# An antibody Fv against a cold-shock domain

The target is a cold-shock domain (CSD) protein from Planococcaceae, possibly one domain of a longer chain.

Target sequence: MEGKVKSFDDGKGVGMITGDNGEDFFFEEIDINVDGFRKLNPGQPVKFTIYEGVADKERVATNVTLVF

Starting Fv: VH: QVQLQQSGAELARPGASVKLSCKASGYTFTDHFMNWVKQRTGQGLEWIGEILPVPDLIYYNEKFKGKATLTADKSSSTAYMQLSSLTSEDSAVYFCTRDGSYRSIIIDSFDYWGQGTLVTVSA VL: QAVVTQESALTTSPGETVTLTCRSSTGAVTESHDANWVQEKPDHLFTGLIGGTSNRIPGVPARFSGSLIGDKAALTITGAQTEDEAIYFCALRYRRVVVFGGGTKLTVL

This is the structural model for those sequences.
């Protein structure tokens, strides 16, 4: 799935992505799968994987990578 | 109107366990971290830990690992903290307090507080 | 283990501007520490004032402001009022751990 970073809290190491489907997805800095990046800035285009059929993780993103 | 209603005072023996509750209303419970804070008489505040009910994300102060266990029931909008192996050092007032919503601009804030639960541990 | 340090007590007068500070033992306080300010009034009445260093919580009077000053987080009360007599705690986040300061007792005479 593709989207853009909505927000990132550098202190907590957590953020939100607005997917291209208009839905918001939660992510942690540990799920940023890009060497040398421990945070992302609002507006950054990204690709990410979602948890399907997992209770309490329906709006969780993982394997977040940059889109250029 | 945001409200955090905490459970009543606890009197316990050393070695026992107690489970404190914090019922949230007036906001989307799953969109906010819930924090637990300890205040001993005449002392400052100690942060125990926090829980985000979805995706069930929990962080502890290292000093409280093994002492405190945080859980949440999203169906009842209630956060819980269990204190185990109680000693006199656990006698304190315990507060729940929430952070701001992570779904908007993430703002780390302790905006609303529960009324506190007194835990007394005595032989 | 980080230690967060605040003035133990400050005295001001109605109408004066007072600044409370929040120091970290690890170095300069930055935006990533998400400095929080909380007011405690008698009978354990806690109210959040500031989050994320400078973001005033809705409903908090405009005389309360948060900032970074030098290496510290700061809470400034512009035009202190007698009702502002309270204990003020700061909290700093060190990644996934929160540490509270010892609190500042503000007296307004």
């Amino acid at each position: 799935m593709e989207g853009k970073v909505k927000s990132f809290d550098d202190g907590k190491g957590v953020g939100m992505i607005t997917g291209d489907n208009g839905e918001d997805f939660f992510f942690e800095e540990i799920d940023i799968n890009v060497d040398g990046f421990r945070k992302l800035n609002p507006g950054q285009p990204v690709k990410f994987t979602i948890y399907e059929g997992v209770a309490d993780k329906e709006r969780v993103a993982t394997n977040v990578t940059l889109v250029f | 109107q945001v409200q955090l209603q905490q459970s009543g005072a606890e009197l316990a023996r050393p070695g026992a366990s107690v489970k404190l509750s914090c019922k949230a209303s007036g906001y989307t419970f799953t969109d906010h971290f819930m924090n637990w804070v300890k205040q001993r008489t005449g002392q400052g505040l100690e942060w125990i830990g926090e829980i985000l009910p979805v995706p069930d994300l929990i962080y502890y102060n290292e000093k409280f690992k093994g002492k405190a266990t945080l859980t949440a029931d999203k169906s009842s909008s209630t956060a819980y903290m269990q204190l185990s192996s109680l000693t006199s050092e656990d006698s304190a007032v315990y507060f729940c307090t929430r952070d701001g919503s992570y779904r908007s601009i993430i703002i780390d804030s302790f905006d609303y507080w529960g009324q506190g639960t007194l835990v007394t541990v005595s032989a | 283990q980080a230690v967060v340090t605040q003035e133990s007590a400050l005295t001001t007068s109605p109408g004066e501007t007072v600044t409370l500070t929040c120091r970290s033992s690890t170095g300069a306080v930055t935006e990533s520490h998400d400095a929080n300010w909380v007011q405690e009034k008698p009978d354990h009445l806690f109210t959040g004032l500031i989050g994320g260093t400078s973001n005033r919580i809705p409903g908090v009077p405009a005389r309360f402001s948060g900032s970074l000053i030098g290496d510290k987080a700061a809470l400034t009360i512009t035009g202190a009022q007698t009702e502002d007599e309270a204990i003020y705690f700061c909290a700093l986040r060190y990644r996934r751990v929160v540490v509270f300061g010892g609190g500042t007792k503000l007296t307004v005479l």

The site spans a strand surface bearing M16 and F26, the loop from D9 to K12, and a second loop around D56 to V60. Every structure and effect described here is computed, not measured.

H: and L: mark the binder's heavy and light chains, and residues without a prefix belong to the target. Numbering is sequential along each chain. Each variant is made from the running best and compared with it. That is initially the starting Fv, which has no reliably predicted binding pose.

## CDR-H2, CDR-H3 and the light-chain loops

Does the H:P55->F/L:D34->E variant gain or lose affinity for the target?

Result: It is predicted to gain affinity and becomes the running best. A defined pose emerges, with H:F55 in CDR-H2 lying against F26, V54, E58 and V60, a largely nonpolar patch suited to an aromatic ring. L:E34 in CDR-L1 hydrogen-bonds to the G11 backbone, although it sits near the similarly charged D9. Either mutation could be responsible.

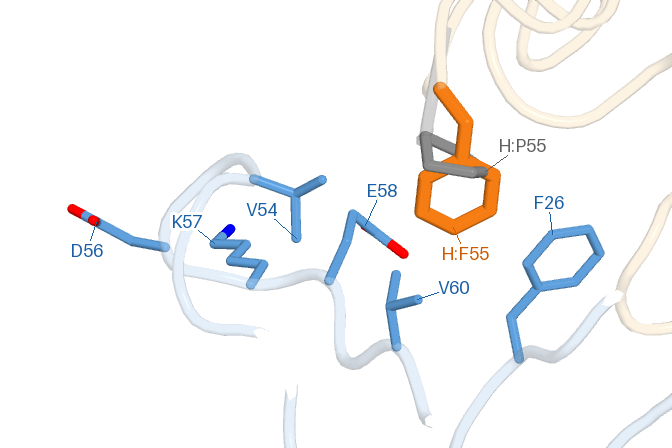
H:P55->F near F26, V54, E58 and V60, with the old side chain gray, the new one orange and target residues blue. Throughout, dashed lines are the polar contacts of just the one model drawn; a bond that most other predictions lack is treated as absent in the text.

Does H:S109->Q/L:E34->H weaken the interaction?

Result: No, the predicted interaction is essentially unaffected, and the running best stands. Histidine at L:34 replaces the repulsion from D9 with a hydrogen bond but gives up the bond to the G11 backbone, perhaps an even trade. H:109 in CDR-H3 makes no lasting contact in either form.

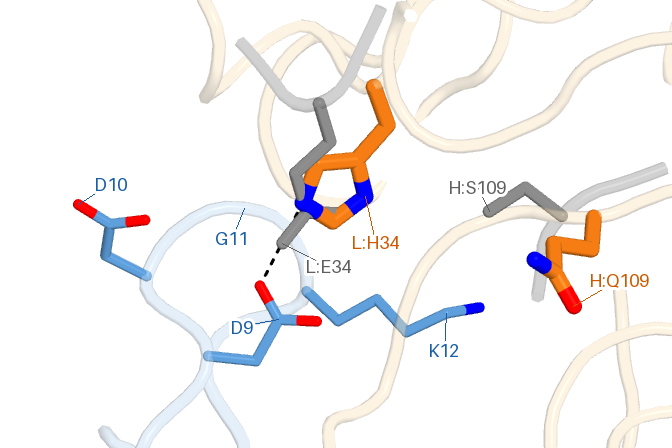
L:E34->H and H:S109->Q, shown with D9, D10, G11 and K12.

Would the H:Y102->R/L:R96->M variant bind less well than the running best?

Result: Yes, it is expected to bind far less well, with no dependable pose. In the running best, H:Y102 in CDR-H3 rests on M16 and F26 and hydrogen-bonds to E58, while L:R96 in CDR-L3 bonds to the backbone of G11 and K12. Two contact points change together, so the loss cannot be apportioned.

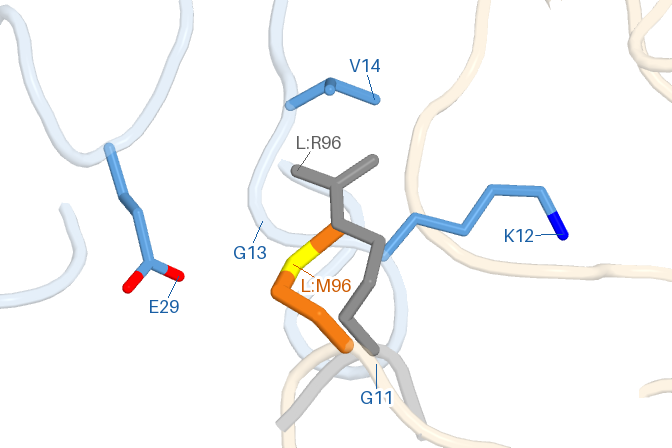
L:R96->M overlaid on the earlier pose, near G11, K12 and E29.

Does the H:L52->H/H:I107->P variant bind more tightly than the running best?

Result: No, less tightly by prediction, and the pose becomes uncertain. H:L52 in CDR-H2 lies against F26, where polar histidine may be a poorer partner. H:I107 only grazes D9, but proline could reshape CDR-H3.

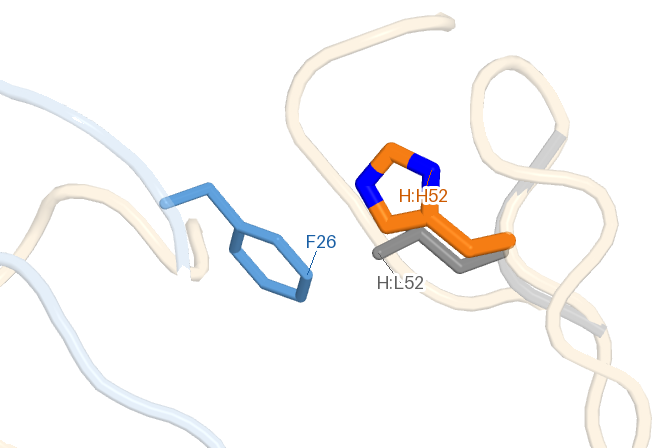
H:L52->H beside F26.

What is the likely effect of H:L52->Y/L:R96->Q?

Result: A predicted loss in binding, again without a settled pose. Tyrosine may be too bulky for leucine's place against F26, and glutamine removes a positive charge beside an acid-rich site. Neither explanation is tested separately.

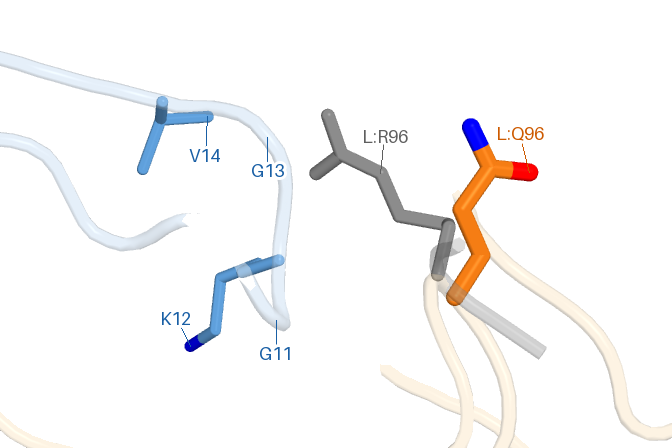
L:R96->Q beside G11, K12, G13 and V14.

## Around E58 and D9

How does H:H32->Y/H:V54->K affect the bound state?

Result: The modelled bound state is about as stable, so neither mutation is kept. H:K54 in CDR-H2 turns valine's packing against E58 into a salt bridge, while H:32 in CDR-H1 stays clear of the target. Exposed charge pairs often yield little because both partners are already well solvated.

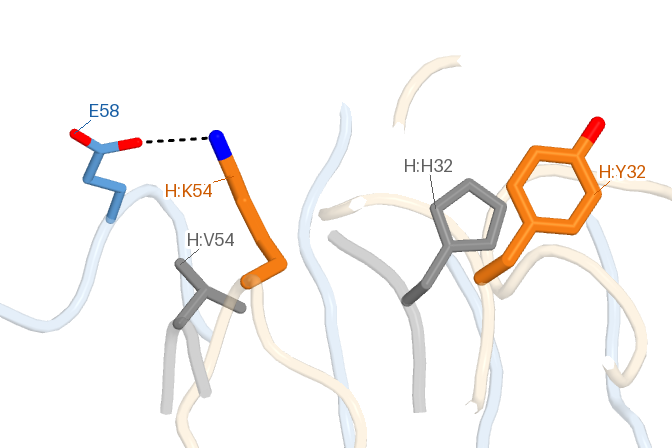
H:V54->K and H:H32->Y, shown with E58.

Does the H:R103->N/L:E34->L variant gain or lose affinity?

Result: Neither. Predicted affinity is about the same, and the running best stays. H:103 in CDR-H3 loses its salt bridge with E58. Leucine at L:34 still touches G11 but sheds both the backbone hydrogen bond and the repulsion from D9. Framework H:K74 meanwhile pairs with D56, so gains and losses may cancel.

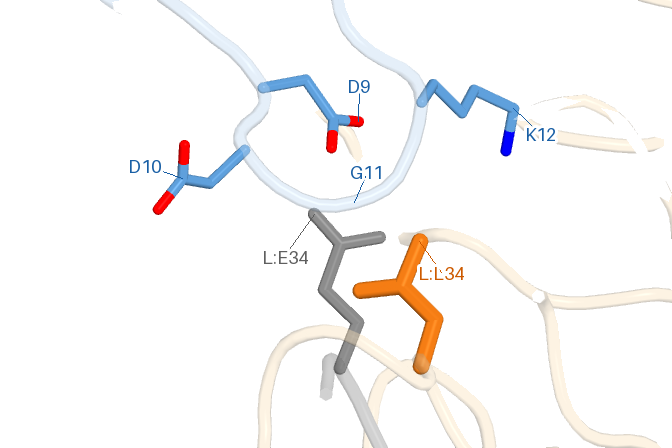
L:E34->L beside D9, D10, G11 and K12.

Does H:I107->N weaken the interaction?

Result: No, the computed interaction hardly changes, and isoleucine is retained. Both side chains merely brush D9, suggesting that this edge position tolerates polar and nonpolar residues.

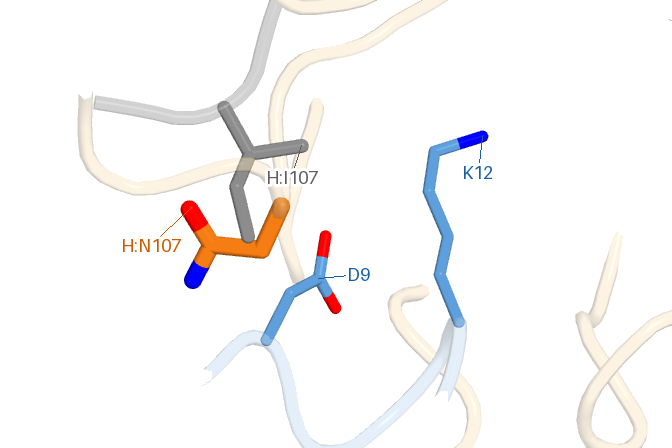
H:I107->N near D9 and K12.

Would the H:R103->K variant bind less well than the running best?

Result: No, it is expected to bind better and becomes the running best. Lysine makes no persistent target contact, so the salt bridge with E58 disappears, as does the packing of H:V54 and H:F55 against that residue. The contacts do not explain the gain, but E58 appears dispensable as a partner.

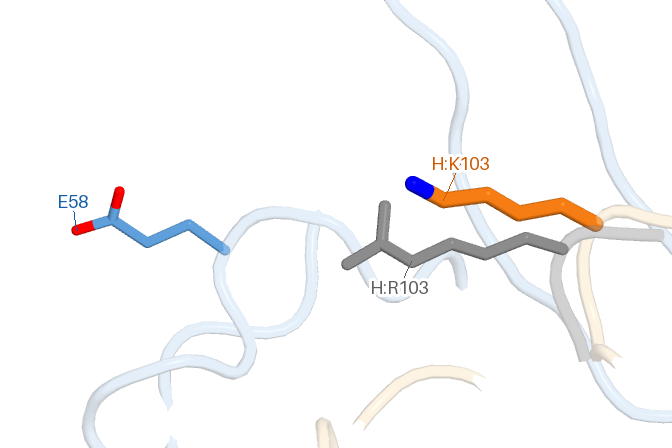
H:R103->K near E58.

## The M16 and F26 surface and the K12 loop

Does the H:L57->R/H:Y102->H variant bind more tightly than the running best?

Result: No, it is predicted to bind far less tightly, and no reliable pose remains. H:L57 in CDR-H2 lies against F26 and E28 in the running best, and H:Y102 covers M16 and F26. Arginine adds charge and histidine offers a smaller, more polar ring, so both plausibly suit this nonpolar surface poorly.

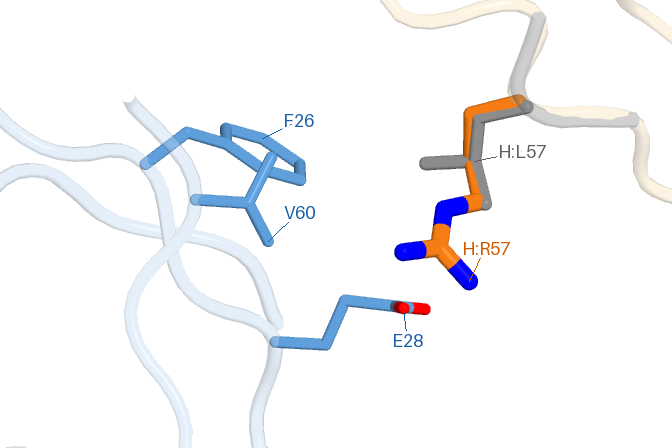
H:L57->R overlaid on the earlier pose, near F26, E28 and V60.

What is the likely effect of H:F33->Y/L:R93->Y?

Result: A predicted gain in binding, and both mutations are carried forward. H:33 in CDR-H1 keeps a ring against K12. Tyrosine at L:93 in CDR-L3 preserves the packing on G11 and K12 while removing a positive charge beside that lysine. Relieved repulsion may help, though this pair cannot establish it.

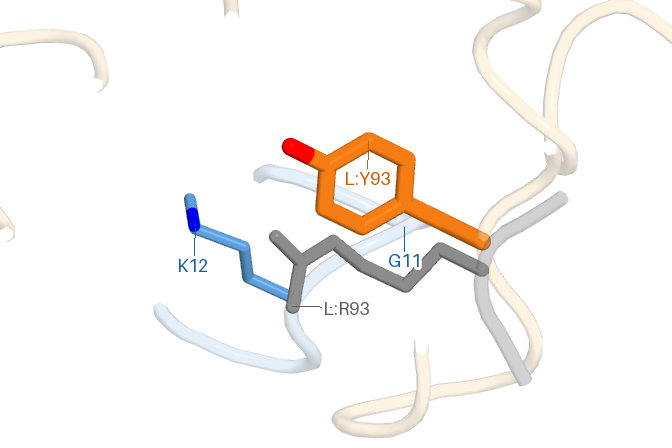
L:R93->Y beside G11 and K12.

How does H:Y33->F/L:R96->N affect the bound state?

Result: The modelled bound state is destabilised. Phenylalanine still lies against K12, but the short asparagine loses the salt bridge that L:R96 now makes with E28 and only skims G11 and K12. Either substitution could account for the decline.

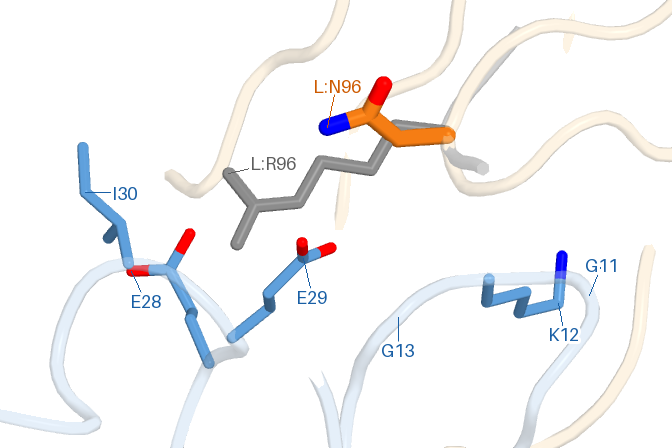
L:R96->N near G11, K12, E28 and E29.

Does the H:Y102->T variant gain or lose affinity?

Result: It is predicted to lose a great deal of affinity, and its pose is unresolved. This single mutation shows that H:Y102 matters in its own right. Threonine retains a hydroxyl but presumably cannot span M16 and F26 as the ring does.

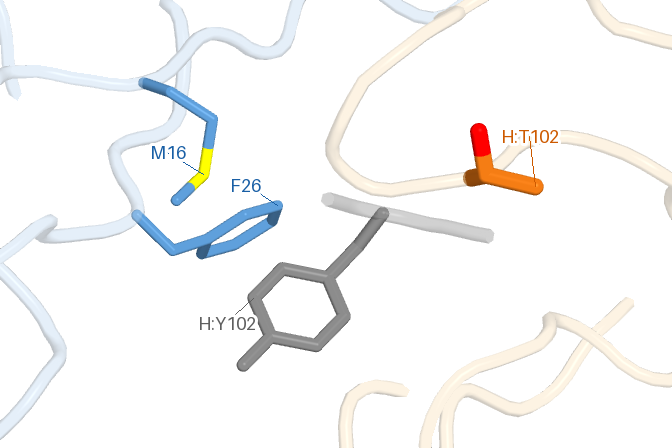
H:Y102->T overlaid on the earlier pose, beside M16 and F26.

Does H:Y33->F alone weaken the interaction?

Result: Yes, it weakens the predicted interaction. Both rings touch K12 and no hydrogen bond to the target is lost, so the reason is unclear, although H:F55 does lose contact with R59. The reversal supports a contribution from H:Y33 to the earlier gain. It also means L:R96->N need not have caused the loss in its pair.

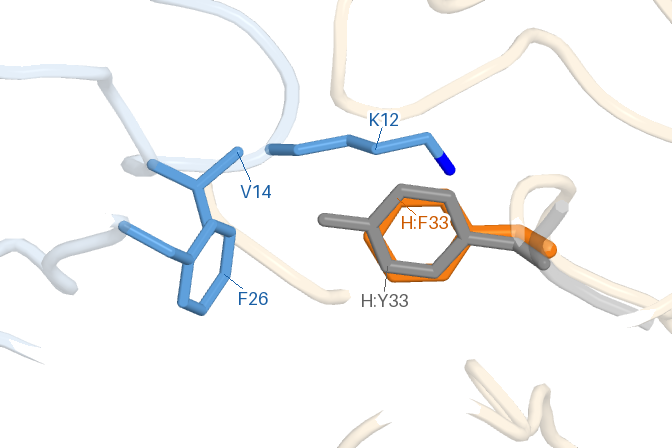
H:Y33->F near K12, V14 and F26.

## CDR-H2 and CDR-H3

Would the H:L52->W/H:Y102->F variant bind less well than the running best?

Result: Yes, it is expected to bind far less well, without a trustworthy pose. Tryptophan may crowd F26, consistent with the losses accompanying histidine and tyrosine at H:52. Phenylalanine also removes the H:Y102 hydroxyl, leaving two possible causes.

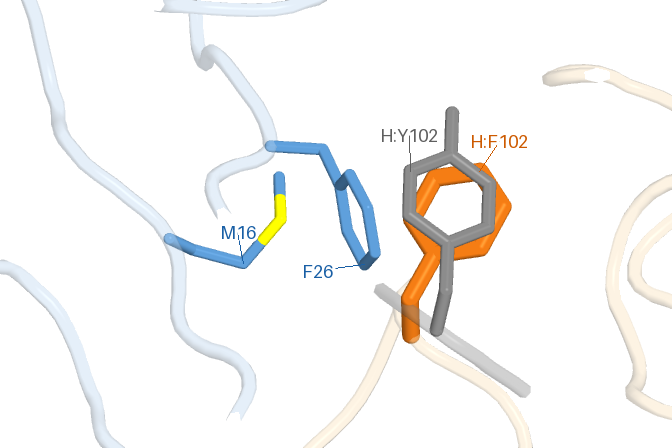
H:Y102->F overlaid on the earlier pose, beside M16 and F26.

Does the H:F55->W/H:D99->Q variant bind more tightly than the running best?

Result: No, less tightly by prediction. Tryptophan keeps F26 and V60 but trades contact with R59 for D56 and K57. In CDR-H3, the salt bridge from H:D99 to K12 becomes a neutral hydrogen bond. H:L52 also leaves F26, and H:Y59 loses its bond to E28. Both the larger ring and the missing charge may contribute.

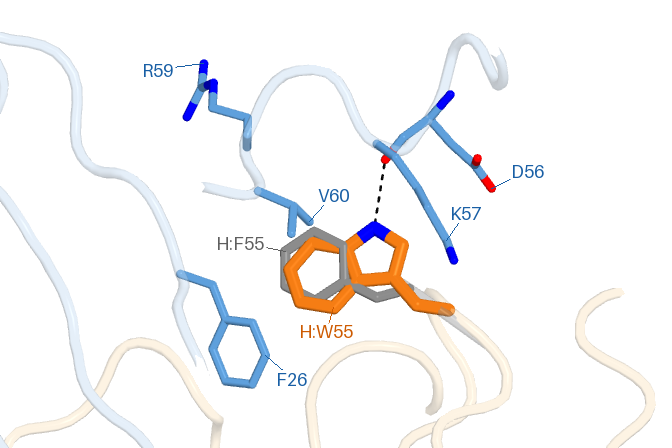
H:F55->W among F26, D56, K57, R59 and V60.

What is the likely effect of H:D99->E/H:Y102->F?

Result: A large predicted loss in binding. Glutamate still pairs with K12, and phenylalanine still covers M16 and F26, so the contacts offer no explanation. Both variants containing H:Y102->F fare much worse, which hints that the hydroxyl matters, but the longer acid could also be at fault.

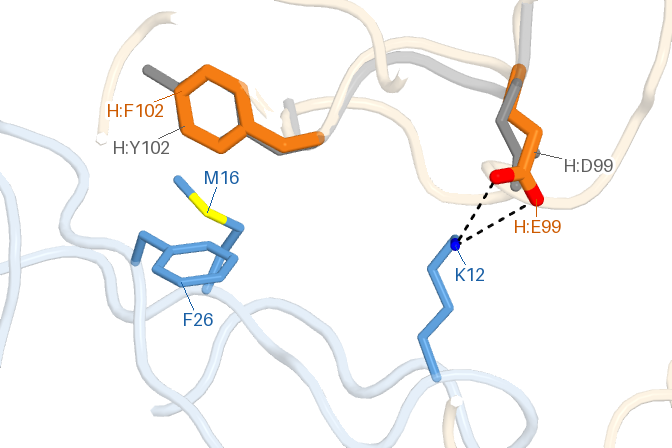
H:Y102->F and H:D99->E, shown with K12, M16 and F26.

How does H:D56->N/H:D108->Y affect the bound state?

Result: The modelled bound state is greatly stabilised, and this variant becomes the running best. Neither H:56 in CDR-H2 nor H:108 in CDR-H3 holds a target contact before or after, and small rearrangements in CDR-L3 do not explain the gain. Removing two negative charges may ease repulsion from this acidic target, or the loops may be better organised.

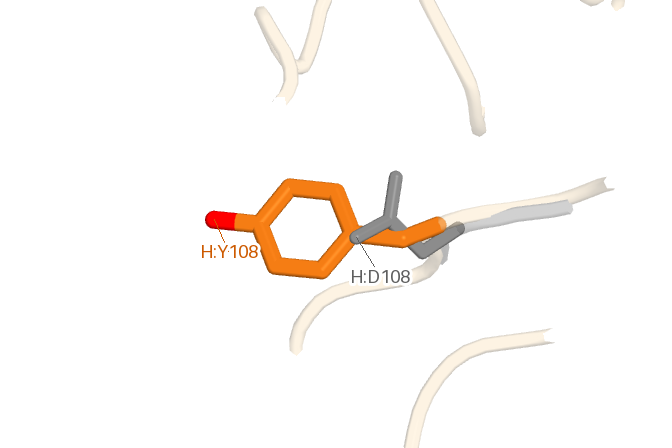
H:D56->N and H:D108->Y are the mutations here, with the close-up showing H:D108->Y and no target residue near enough to draw.

## The assembled interface

That variant is the overall best, with a confidently modelled interface and far better predicted binding than the start. It carries H:F33->Y/H:P55->F/H:D56->N/H:R103->K/H:D108->Y/L:D34->E/L:R93->Y.

Final Fv: VH: QVQLQQSGAELARPGASVKLSCKASGYTFTDHYMNWVKQRTGQGLEWIGEILPVFNLIYYNEKFKGKATLTADKSSSTAYMQLSSLTSEDSAVYFCTRDGSYKSIIIYSFDYWGQGTLVTVSA VL: QAVVTQESALTTSPGETVTLTCRSSTGAVTESHEANWVQEKPDHLFTGLIGGTSNRIPGVPARFSGSLIGDKAALTITGAQTEDEAIYFCALYYRRVVVFGGGTKLTVL

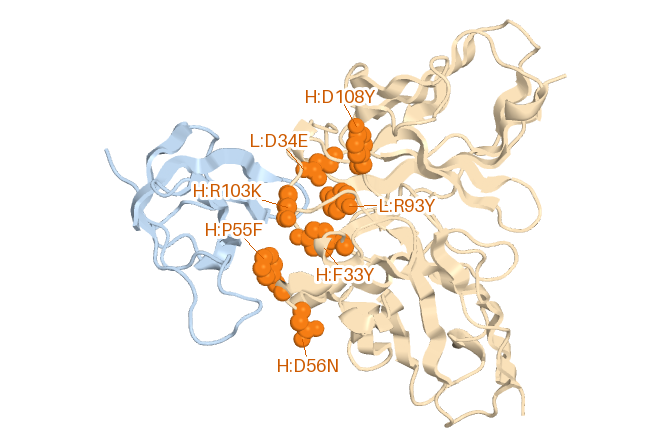
The whole final complex, with the target pale blue, the binder pale orange and side chains that differ from the start as orange spheres.

## What the target wants from a binder

The predictions favor nonpolar and aromatic cover for M16, F26 and V60. Tyrosine at H:102 is the clearest requirement, since every variant replacing it fares far worse. Leucines at H:52 and H:57 and phenylalanine at H:55 complete the patch. Bulkier or more polar replacements there accompany losses, though only in paired mutations.

Around K12, they favor the acids H:E50 and H:D99, with tyrosine preferred to phenylalanine at H:33. L:Y93 lies against G11, L:R96 bonds to the backbone of G11 and K12, and L:R95 forms salt bridges with D10 and E29. H:E50 and L:R95 are supported by modelled contacts only.

L:34 and H:107 appear tolerant, and salt bridges to E58 bring no evident benefit. Away from direct contact, the predictions favor lysine at H:103 and the neutral pair H:N56 and H:Y108. They argue against disturbing the cover over F26, replacing H:D99 or L:R96, and keeping both unpaired acids at H:56 and H:108.